# A nanobody against a RinA-family phage activator

A methionine on a helix, with a tyrosine one turn away, marks this site on a RinA-family phage transcriptional activator from Anaerovibrio. The binder is a 116-residue nanobody. All structures and binding effects here are computed, and none has been measured at the bench.

Target sequence: MRKPADKRIRTVEWVLYNEQVLRVAVEEERERETVDTGKDPTARTAVRHATPIKSLMVEGREILKPEKWLHMLELVHEHIPKGDMKNVLQARYKRREHYRVTCRKLCMSQSKYQNTIRRIREYAQMVAIQEGLIKIVE

Starting nanobody: EVQLVESGGGQVETGGSLRLSCQASGSISSFYFVAWFRQRPGKEREFVATIFLGFGITTYGSSVKGRFTISRDNAKSTVYLQMNSLKPEDTAVYYCYASLSGSGSWGQGTQVTVSS

Predicted complex (target, then binder):
């Protein structure tokens, strides 16, 4: 009856916070692929490198389609325009800055900050839906 | 609670055009985004297009990019999907979805049928 949509939504939040950890995990998996293919004809390096990674375990969490999650982050950070929303995105998810510091720096009320966070989350969730990373709740 | 009503569906020949409308019962200025999804026979509901109302970015599924255009009319509280160069594989029930304050509403859908 109920799908575990909450896990997928939590993955969006985790990915927003953990871009670097995820990028390192993808790079390490690509390095393992090049080392592991020495004698196996079916694992030719060029073919394996071109094939999308299906999943990775990162800090105890299974991340499906991890390269698409990195692409989702790229879209979020590129497309949100300069202004309060971009500043809050960077402060919260890149710098992990306390909201009181961000509110003071931006001359922003706490309620405006929380609404901005909500908009960032909704945008990131919709980008994840577009990219096939999570499904829309019916 | 906001109600969404789709309209503009119908039957059209391959290569033809249709314009779908999604009309909201209240102002769309409070929405975070409006999206179109479609459900083809025997398939799951799939993404078609999104308009992000706060900053006006539009995005499209790969199968419709270049053929479909999503747009808005704030005065009429309406989001549109202009569908050009229609193909038989575009046959589906088209649904609009609007996101408000962390929740969303679906319309009831409108049937689009593209004949060979």
């Amino acid at each position: 009856m109920r799908k575990p949509a909450d896990k997928r939504i939590r993955t969006v939040e985790w990915v927003l916070y953990n871009e670097q950890v995820l990028r390192v995990a993808v790079e390490e998996e690509r390095e393992r692929e090049t080392v592991d293919t020495g004698k196996d004809p079916t694992a030719r390096t060029a073919v394996r490198h071109a094939t999308p990674i299906k999943s990775l375990m990162v800090e105890g969490r299974e991340i499906l389609k991890p390269e698409k999650w990195l692409h989702m982050l790229e879209l979020v950070h590129e497309h949100i325009p300069k202004g309060d929303m971009k500043n809050v995105l960077q402060a919260r998810y890149k710098r992990r800055e306390h909201y009181r510091v961000t509110c003071r720096k931006l001359c922003m009320s706490q309620s405006k900050y929380q609404n901005t966070i909500r908009r960032i989350r909704e945008y990131a969730q919709m980008v994840a839906i577009q990219e096939g990373l999570i499904k829309i709740v019916e | 609670e906001v109600q969404l009503v789709e309209s503009g569906g119908g039957q059209v020949e391959t290569g033809g055009s249709l314009r779908l409308s999604c009309q909201a019962s209240g102002s769309i200025s409070s929405f975070y985004f409006v999206a179109w999804f479609r459900q083809r026979p025997g398939k799951e509901r799939e993404f078609v297009a999104t308009i992000f109302l706060g900053f006006g970015i539009t995005t499209y599924g790969s199968s419709v990019k270049g053929r479909f255009t999503i747009s808005r009319d704030n005065a009429k509280s309406t989001v549109y999907l202009q569908m050009n160069s229609l193909k038989p594989e575009d046959t589906a029930v088209y649904y609009c979805y609007a996101s408000l304050s962390g929740s969303g509403s679906w319309g009831q859908g409108t049937q689009v049928t593209v004949s060979s």

Numbering runs sequentially along each chain, with no antibody scheme. Each trial mutates the incumbent, the best nanobody so far.

## CDR2 against the helix face

Trial 1 is T50->V/F52->Y/I57->W, all in CDR2. T50 grazes target M126 and Q130, F52 lies against target Y123 and M126, and I57 meets target H79. After these mutations, the binder is predicted to hold the target more tightly, and it becomes the incumbent. V50 settles against M126, W57 covers H79, and Y52 adds a hydrogen bond to Q130, while binder T59 loses its own. The new hydroxyl and larger ring may both help, but credit cannot be divided.

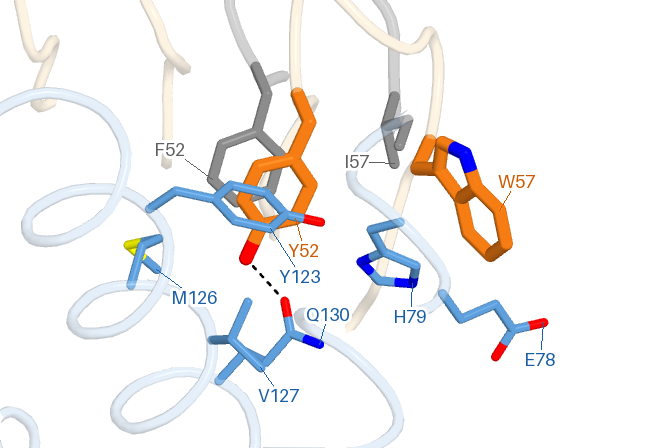
F52->Y and I57->W near target H79, Y123, M126 and Q130, with old side chains gray, new ones orange and target residues blue. These views use one predicted model apiece and draw its polar contacts as dashes; the text follows the consensus of the predictions, so the two can differ.

Trial 2, V50->T/Y52->F/W57->L, revisits those contacts with target M126, Q130 and H79. The predicted binding call is weakened relative to the incumbent. L57 reaches H79 and Y123, but F52 cannot hydrogen-bond to Q130, and binder F55 loses target I80. Binder T59 regains its bond to Q130, apparently without making up the difference.

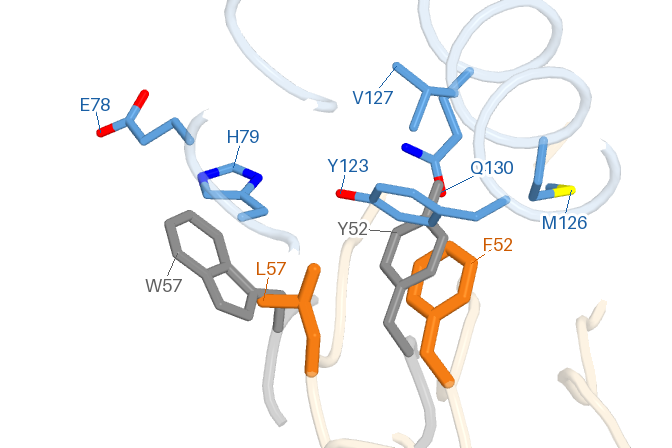
Y52->F and W57->L among target H79, Y123, M126 and Q130.

Trial 3 is G54->E/G104->Y. G54 in CDR2 only brushes target R119, and G104 in CDR3 has no lasting contact. The pair is predicted to favor complex formation and is carried forward. E54 forms a salt bridge with R119 and a hydrogen bond to target Y123, while Y104 finds no steady partner. The carboxylate is the likelier contributor, though it is not tested alone.

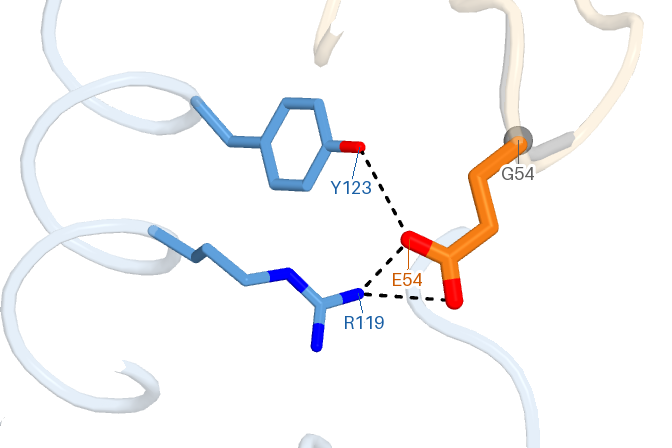
G54->E beside target R119 and Y123.

Trial 4, E54->M/F55->I, replaces that carboxylate and the CDR2 ring lying against target I80, P81, M85 and Y123. The modelled binder now holds on more loosely than the incumbent does. M54 makes no steady contact, and I55 reaches only H79 and P81. Lost charge pairing and reduced nonpolar coverage could each explain this.

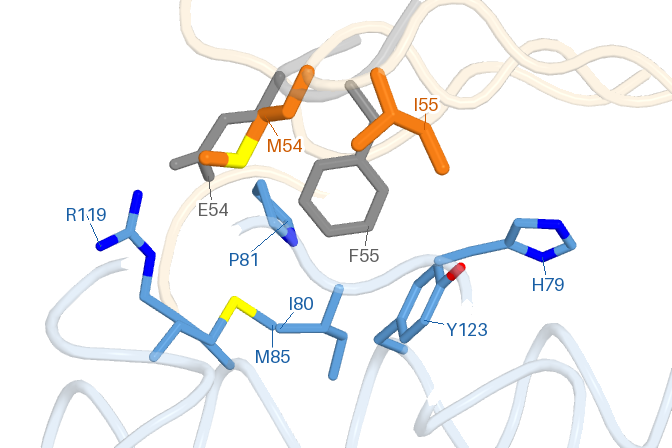
F55->I and E54->M near target H79, P81, M85, R119 and Y123.

## CDR1 and CDR3 around target E122

Trial 5 is F33->H/S99->R. F33 in CDR1 rests on target Y123 and M126, and S99 in CDR3 hydrogen-bonds to target E122. Predicted binding is weakened relative to the incumbent. R99 makes a salt bridge with E122, but H33 keeps only M126. The more polar ring may suit this surface poorly, or arginine's charge may not repay the cost of immobilizing it.

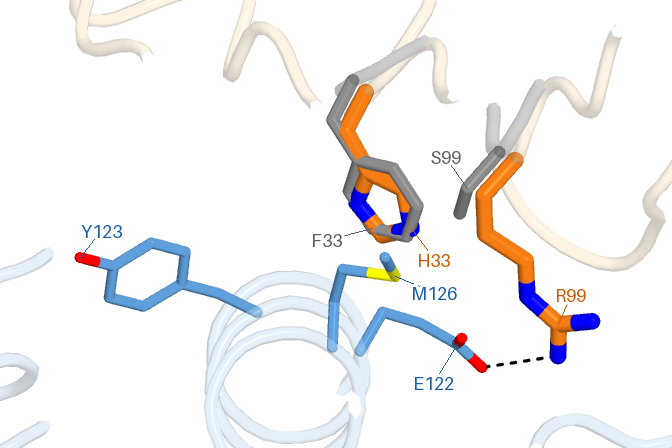
F33->H and S99->R with target E122, Y123 and M126.

Trial 6 is Y32->F/S99->G/Y104->L. Y32 in CDR1 contacts target R119, E122 and Y123, S99 bonds to E122, and Y104 has no steady partner. The combination likely disfavors complex formation in the model. F32 loses Y123 and G99 loses E122, although the backbone of binder G102 picks up E122. That substitute bond seems insufficient.

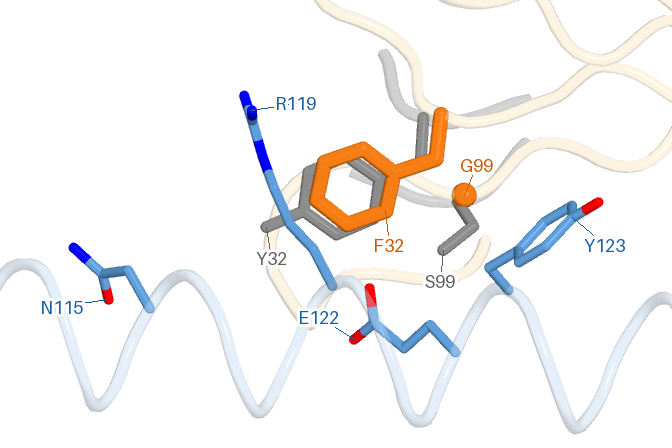
Y32->F and S99->G beside target R119, E122 and Y123.

## Around target M126 and Q130

Trial 7, Y52->F/E54->G/W57->L, alters the residues that bond to target Q130, pair with R119 and cover H79. With these mutations, the binder is expected to grip more loosely than the incumbent. The Q130 bond passes from position 52 to binder T59, G54 loses the salt bridge, and L57 touches H79 and Y123. The stripped polar contacts are a plausible cause.

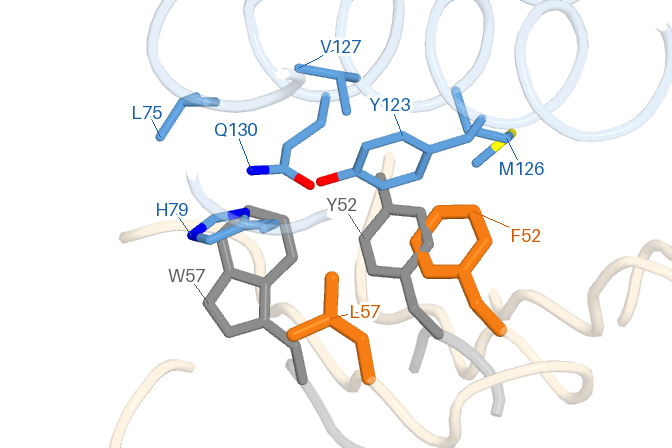
Y52->F and W57->L near target L75, H79, Y123 and Q130.

Trial 8 is F33->L/A35->P/T59->Y. F33 lies on target Y123 and M126, A35 in CDR1 skims M126, and T59 in CDR2 touches target Q130. The predicted binding call is greatly weakened. L33 keeps its partners, P35 presses on M126, and Y59 gains a hydrogen bond to target E131, while binder R45 loses target E138 and S99 loses its bond to E122. The contacts hardly explain so large a drop. Proline may strain the binder's strand, or tyrosine may be too bulky.

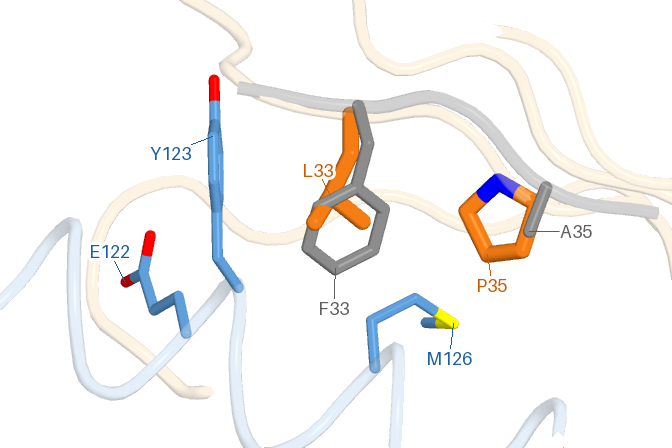
F33->L and A35->P by target E122, Y123 and M126.

Trial 9 is V50->T alone, at a side chain that rests on target M126. It is predicted to favor complex formation, giving a new incumbent. T50 keeps M126, binder Y52 and W57 gain target V127, and T59 again bonds to Q130. Threonine is shaped like valine, so its hydroxyl may help the neighbors settle. Valine probably did not drive the gain in trial 1.

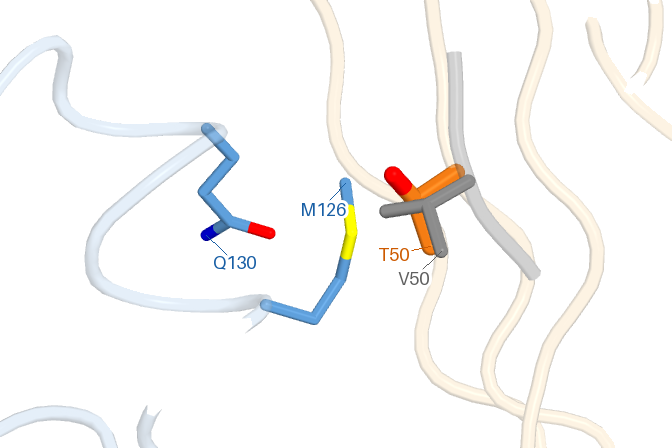
V50->T next to target M126 and Q130.

## The aromatic side chains

Trial 10 is F55->K/Y104->F. F55 spans target H79, I80, P81, M85 and Y123, whereas Y104 just grazes target E138. After the change, the modelled binder holds on far more loosely than the incumbent. The pose shifts, K55 retains only P81, and F104 has no steady contact. A flexible, charged chain probably cannot replace a ring on this largely nonpolar patch.

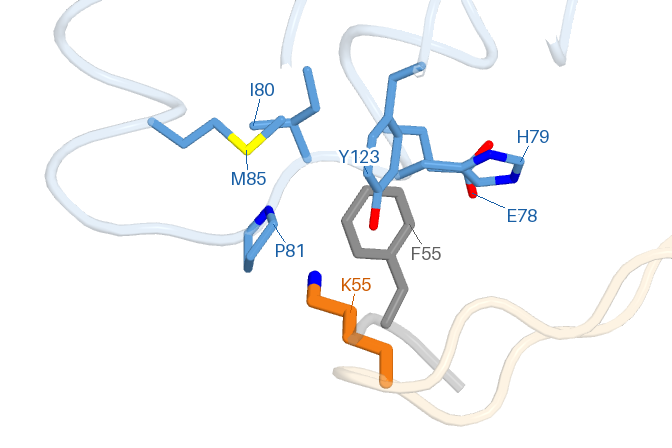
F55->K at target H79, I80, P81, M85 and Y123.

Trial 11 is Y52->F/W57->L. Y52 lies against target Y123, M126 and V127, hydrogen-bonding to Q130 and the V127 backbone, and W57 covers target L75, H79 and V127. Computed binding is weakened relative to the incumbent. F52 loses those bonds, L57 trades L75 and V127 for Y123, and binder E54 loses its bond to Y123. With T50 unchanged, this shows the model prefers the tyrosine and tryptophan as a pair.

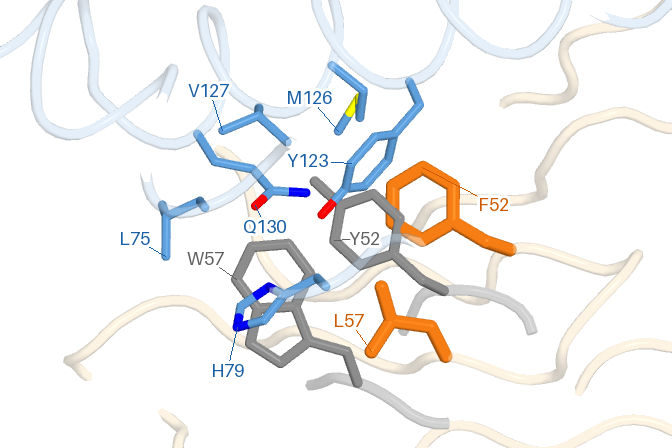
Y52->F and W57->L near target L75, H79, V127 and Q130.

Trial 12, Y32->F/F33->Y/F55->Y, removes or adds a hydroxyl on each ring. Y32 touches target R119, E122 and Y123, F33 touches Y123 and M126, and F55 spans the patch around P81. The set is predicted to disfavor complex formation. The pose moves, and although F32 keeps its partners, Y33 retains only M126 and Y55 only M85. The added hydroxyls may be hard to accommodate in these snug spots.

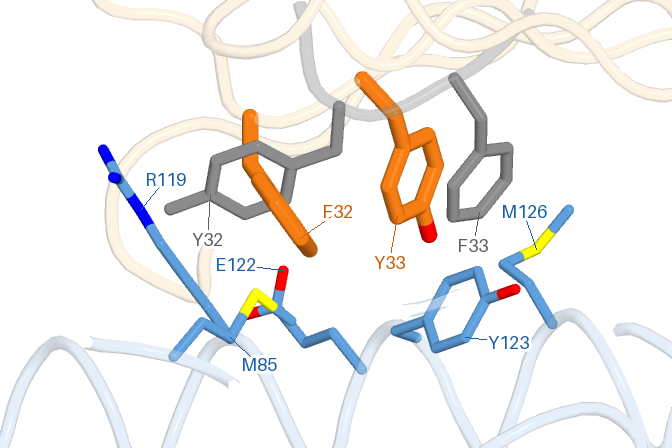
Y32->F and F33->Y with target R119, E122, Y123 and M126.

Trial 13, Y52->M/Y104->M, replaces the ring bonded to target V127 and Q130 and the one grazing target E138. The binder is now predicted to hold on much more loosely than the incumbent. M52 reaches only Y123, M104 brushes target Q125, and binder T50 loses M126. Losing both ring and hydroxyl at 52 is the likelier cause.

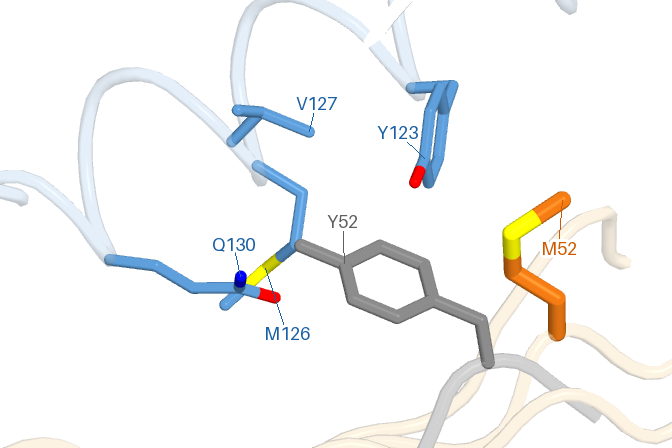
Y52->M facing target Y123, M126, V127 and Q130.

Trial 14 is Y32->F/Y52->L, at the tyrosines lying along target R119, E122 and Y123 and along Y123, M126 and V127, respectively. The predicted binding call is sharply weakened. The pose shifts, F32 adds target M85, L52 keeps only Y123, and binder F47 and T50 lose M126. Designs with methionine or leucine at 52 fare worse than those with phenylalanine, suggesting that the ring itself matters.

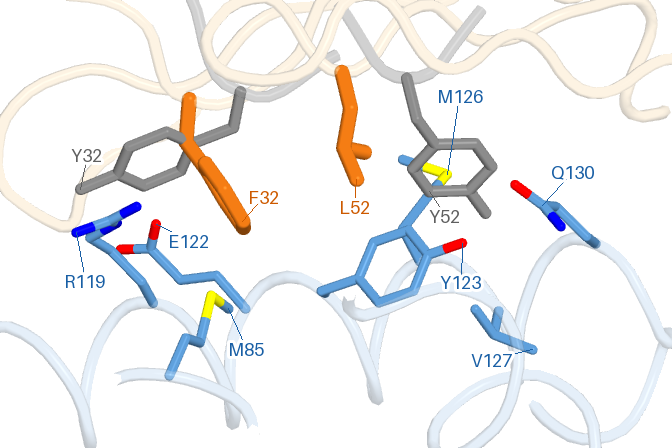
Y32->F and Y52->L near target M85, Y123, M126 and Q130.

## The flanks of CDR2

Trial 15 is T59->R alone, where threonine touches and hydrogen-bonds to target Q130. It is predicted to strongly disfavor complex formation. R59 keeps Q130 and adds a salt bridge to target E131, but binder Y32 loses its contact with Y123, E54 its bond to Y123, and Y52 its packing against V127. As perhaps with tyrosine in trial 8, a large side chain reaching E131 seems to disturb the fit elsewhere.

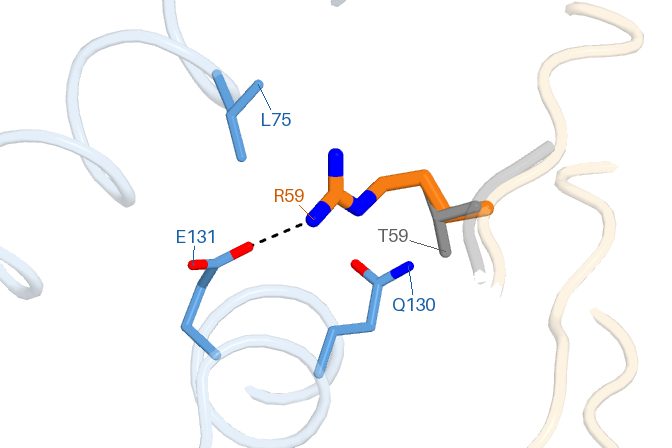
T59->R beside target Q130 and E131.

Trial 16, E54->Y/F55->A, changes the partner of target R119 and the ring over the P81 patch. The modelled binder holds on more loosely than the incumbent. Y54 takes over P81 and M85 and touches R119 without a salt bridge, while A55 contacts only Y123. Moving the ring along by one position apparently cannot replace the charge pair and the coverage of H79 and I80.

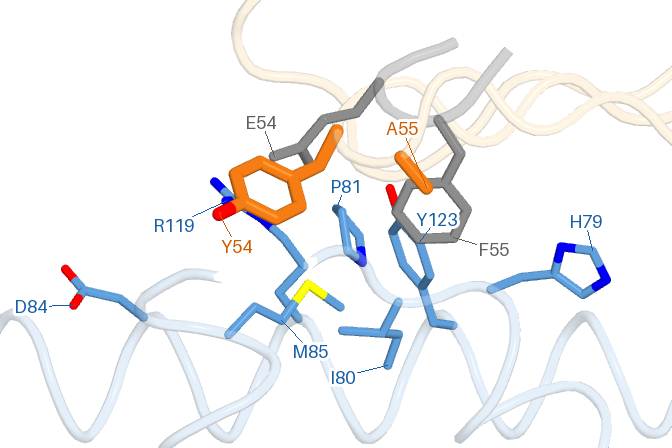
F55->A and E54->Y near target H79, P81, M85, R119 and Y123.

## The complex and what the target wants

The overall best is the design from trial 9, which differs from the start by F52->Y/G54->E/I57->W/G104->Y. It is predicted to bind far better than the starting nanobody, with a confidently modelled interface.

Final nanobody: EVQLVESGGGQVETGGSLRLSCQASGSISSFYFVAWFRQRPGKEREFVATIYLEFGWTTYGSSVKGRFTISRDNAKSTVYLQMNSLKPEDTAVYYCYASLSGSYSWGQGTQVTVSS

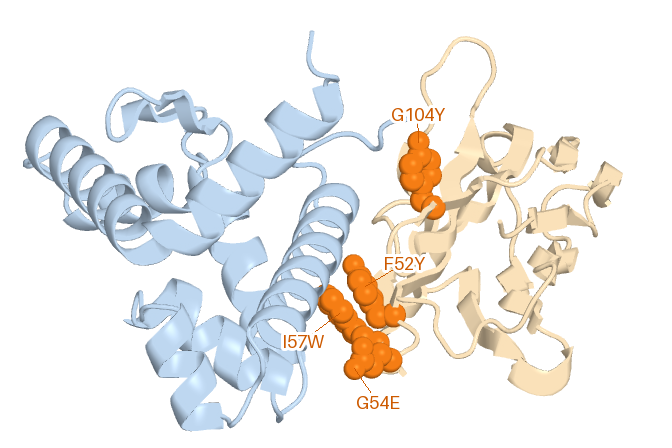
The whole final complex, with the target pale blue, the binder pale orange and side chains that differ from the start as orange spheres.

The predictions favor aromatic coverage of target Y123, M126 and the neighboring patch, edged with polar contacts. In CDR2, that means tyrosine at 52 to reach V127 and Q130, glutamate at 54 for R119, phenylalanine at 55 over P81 and M85, and tryptophan at 57 across L75, H79 and V127. Small threonines suit 50 and 59.

Binder Y32, F33 and S99 appear worth keeping, though none is tested alone, and Y104 has no clear role. The framework is never varied, but binder F37 and F47 flank target M126, E44 and R45 pair with target K135 and E138, and W106 joins Y97 of CDR3 against target I136.

The predictions argue against non-aromatic residues at 52 or 55, bulk at 59, and, less certainly, proline at 35 or added hydroxyls at 33 and 55. A new salt bridge appears to help only when the surrounding fit survives.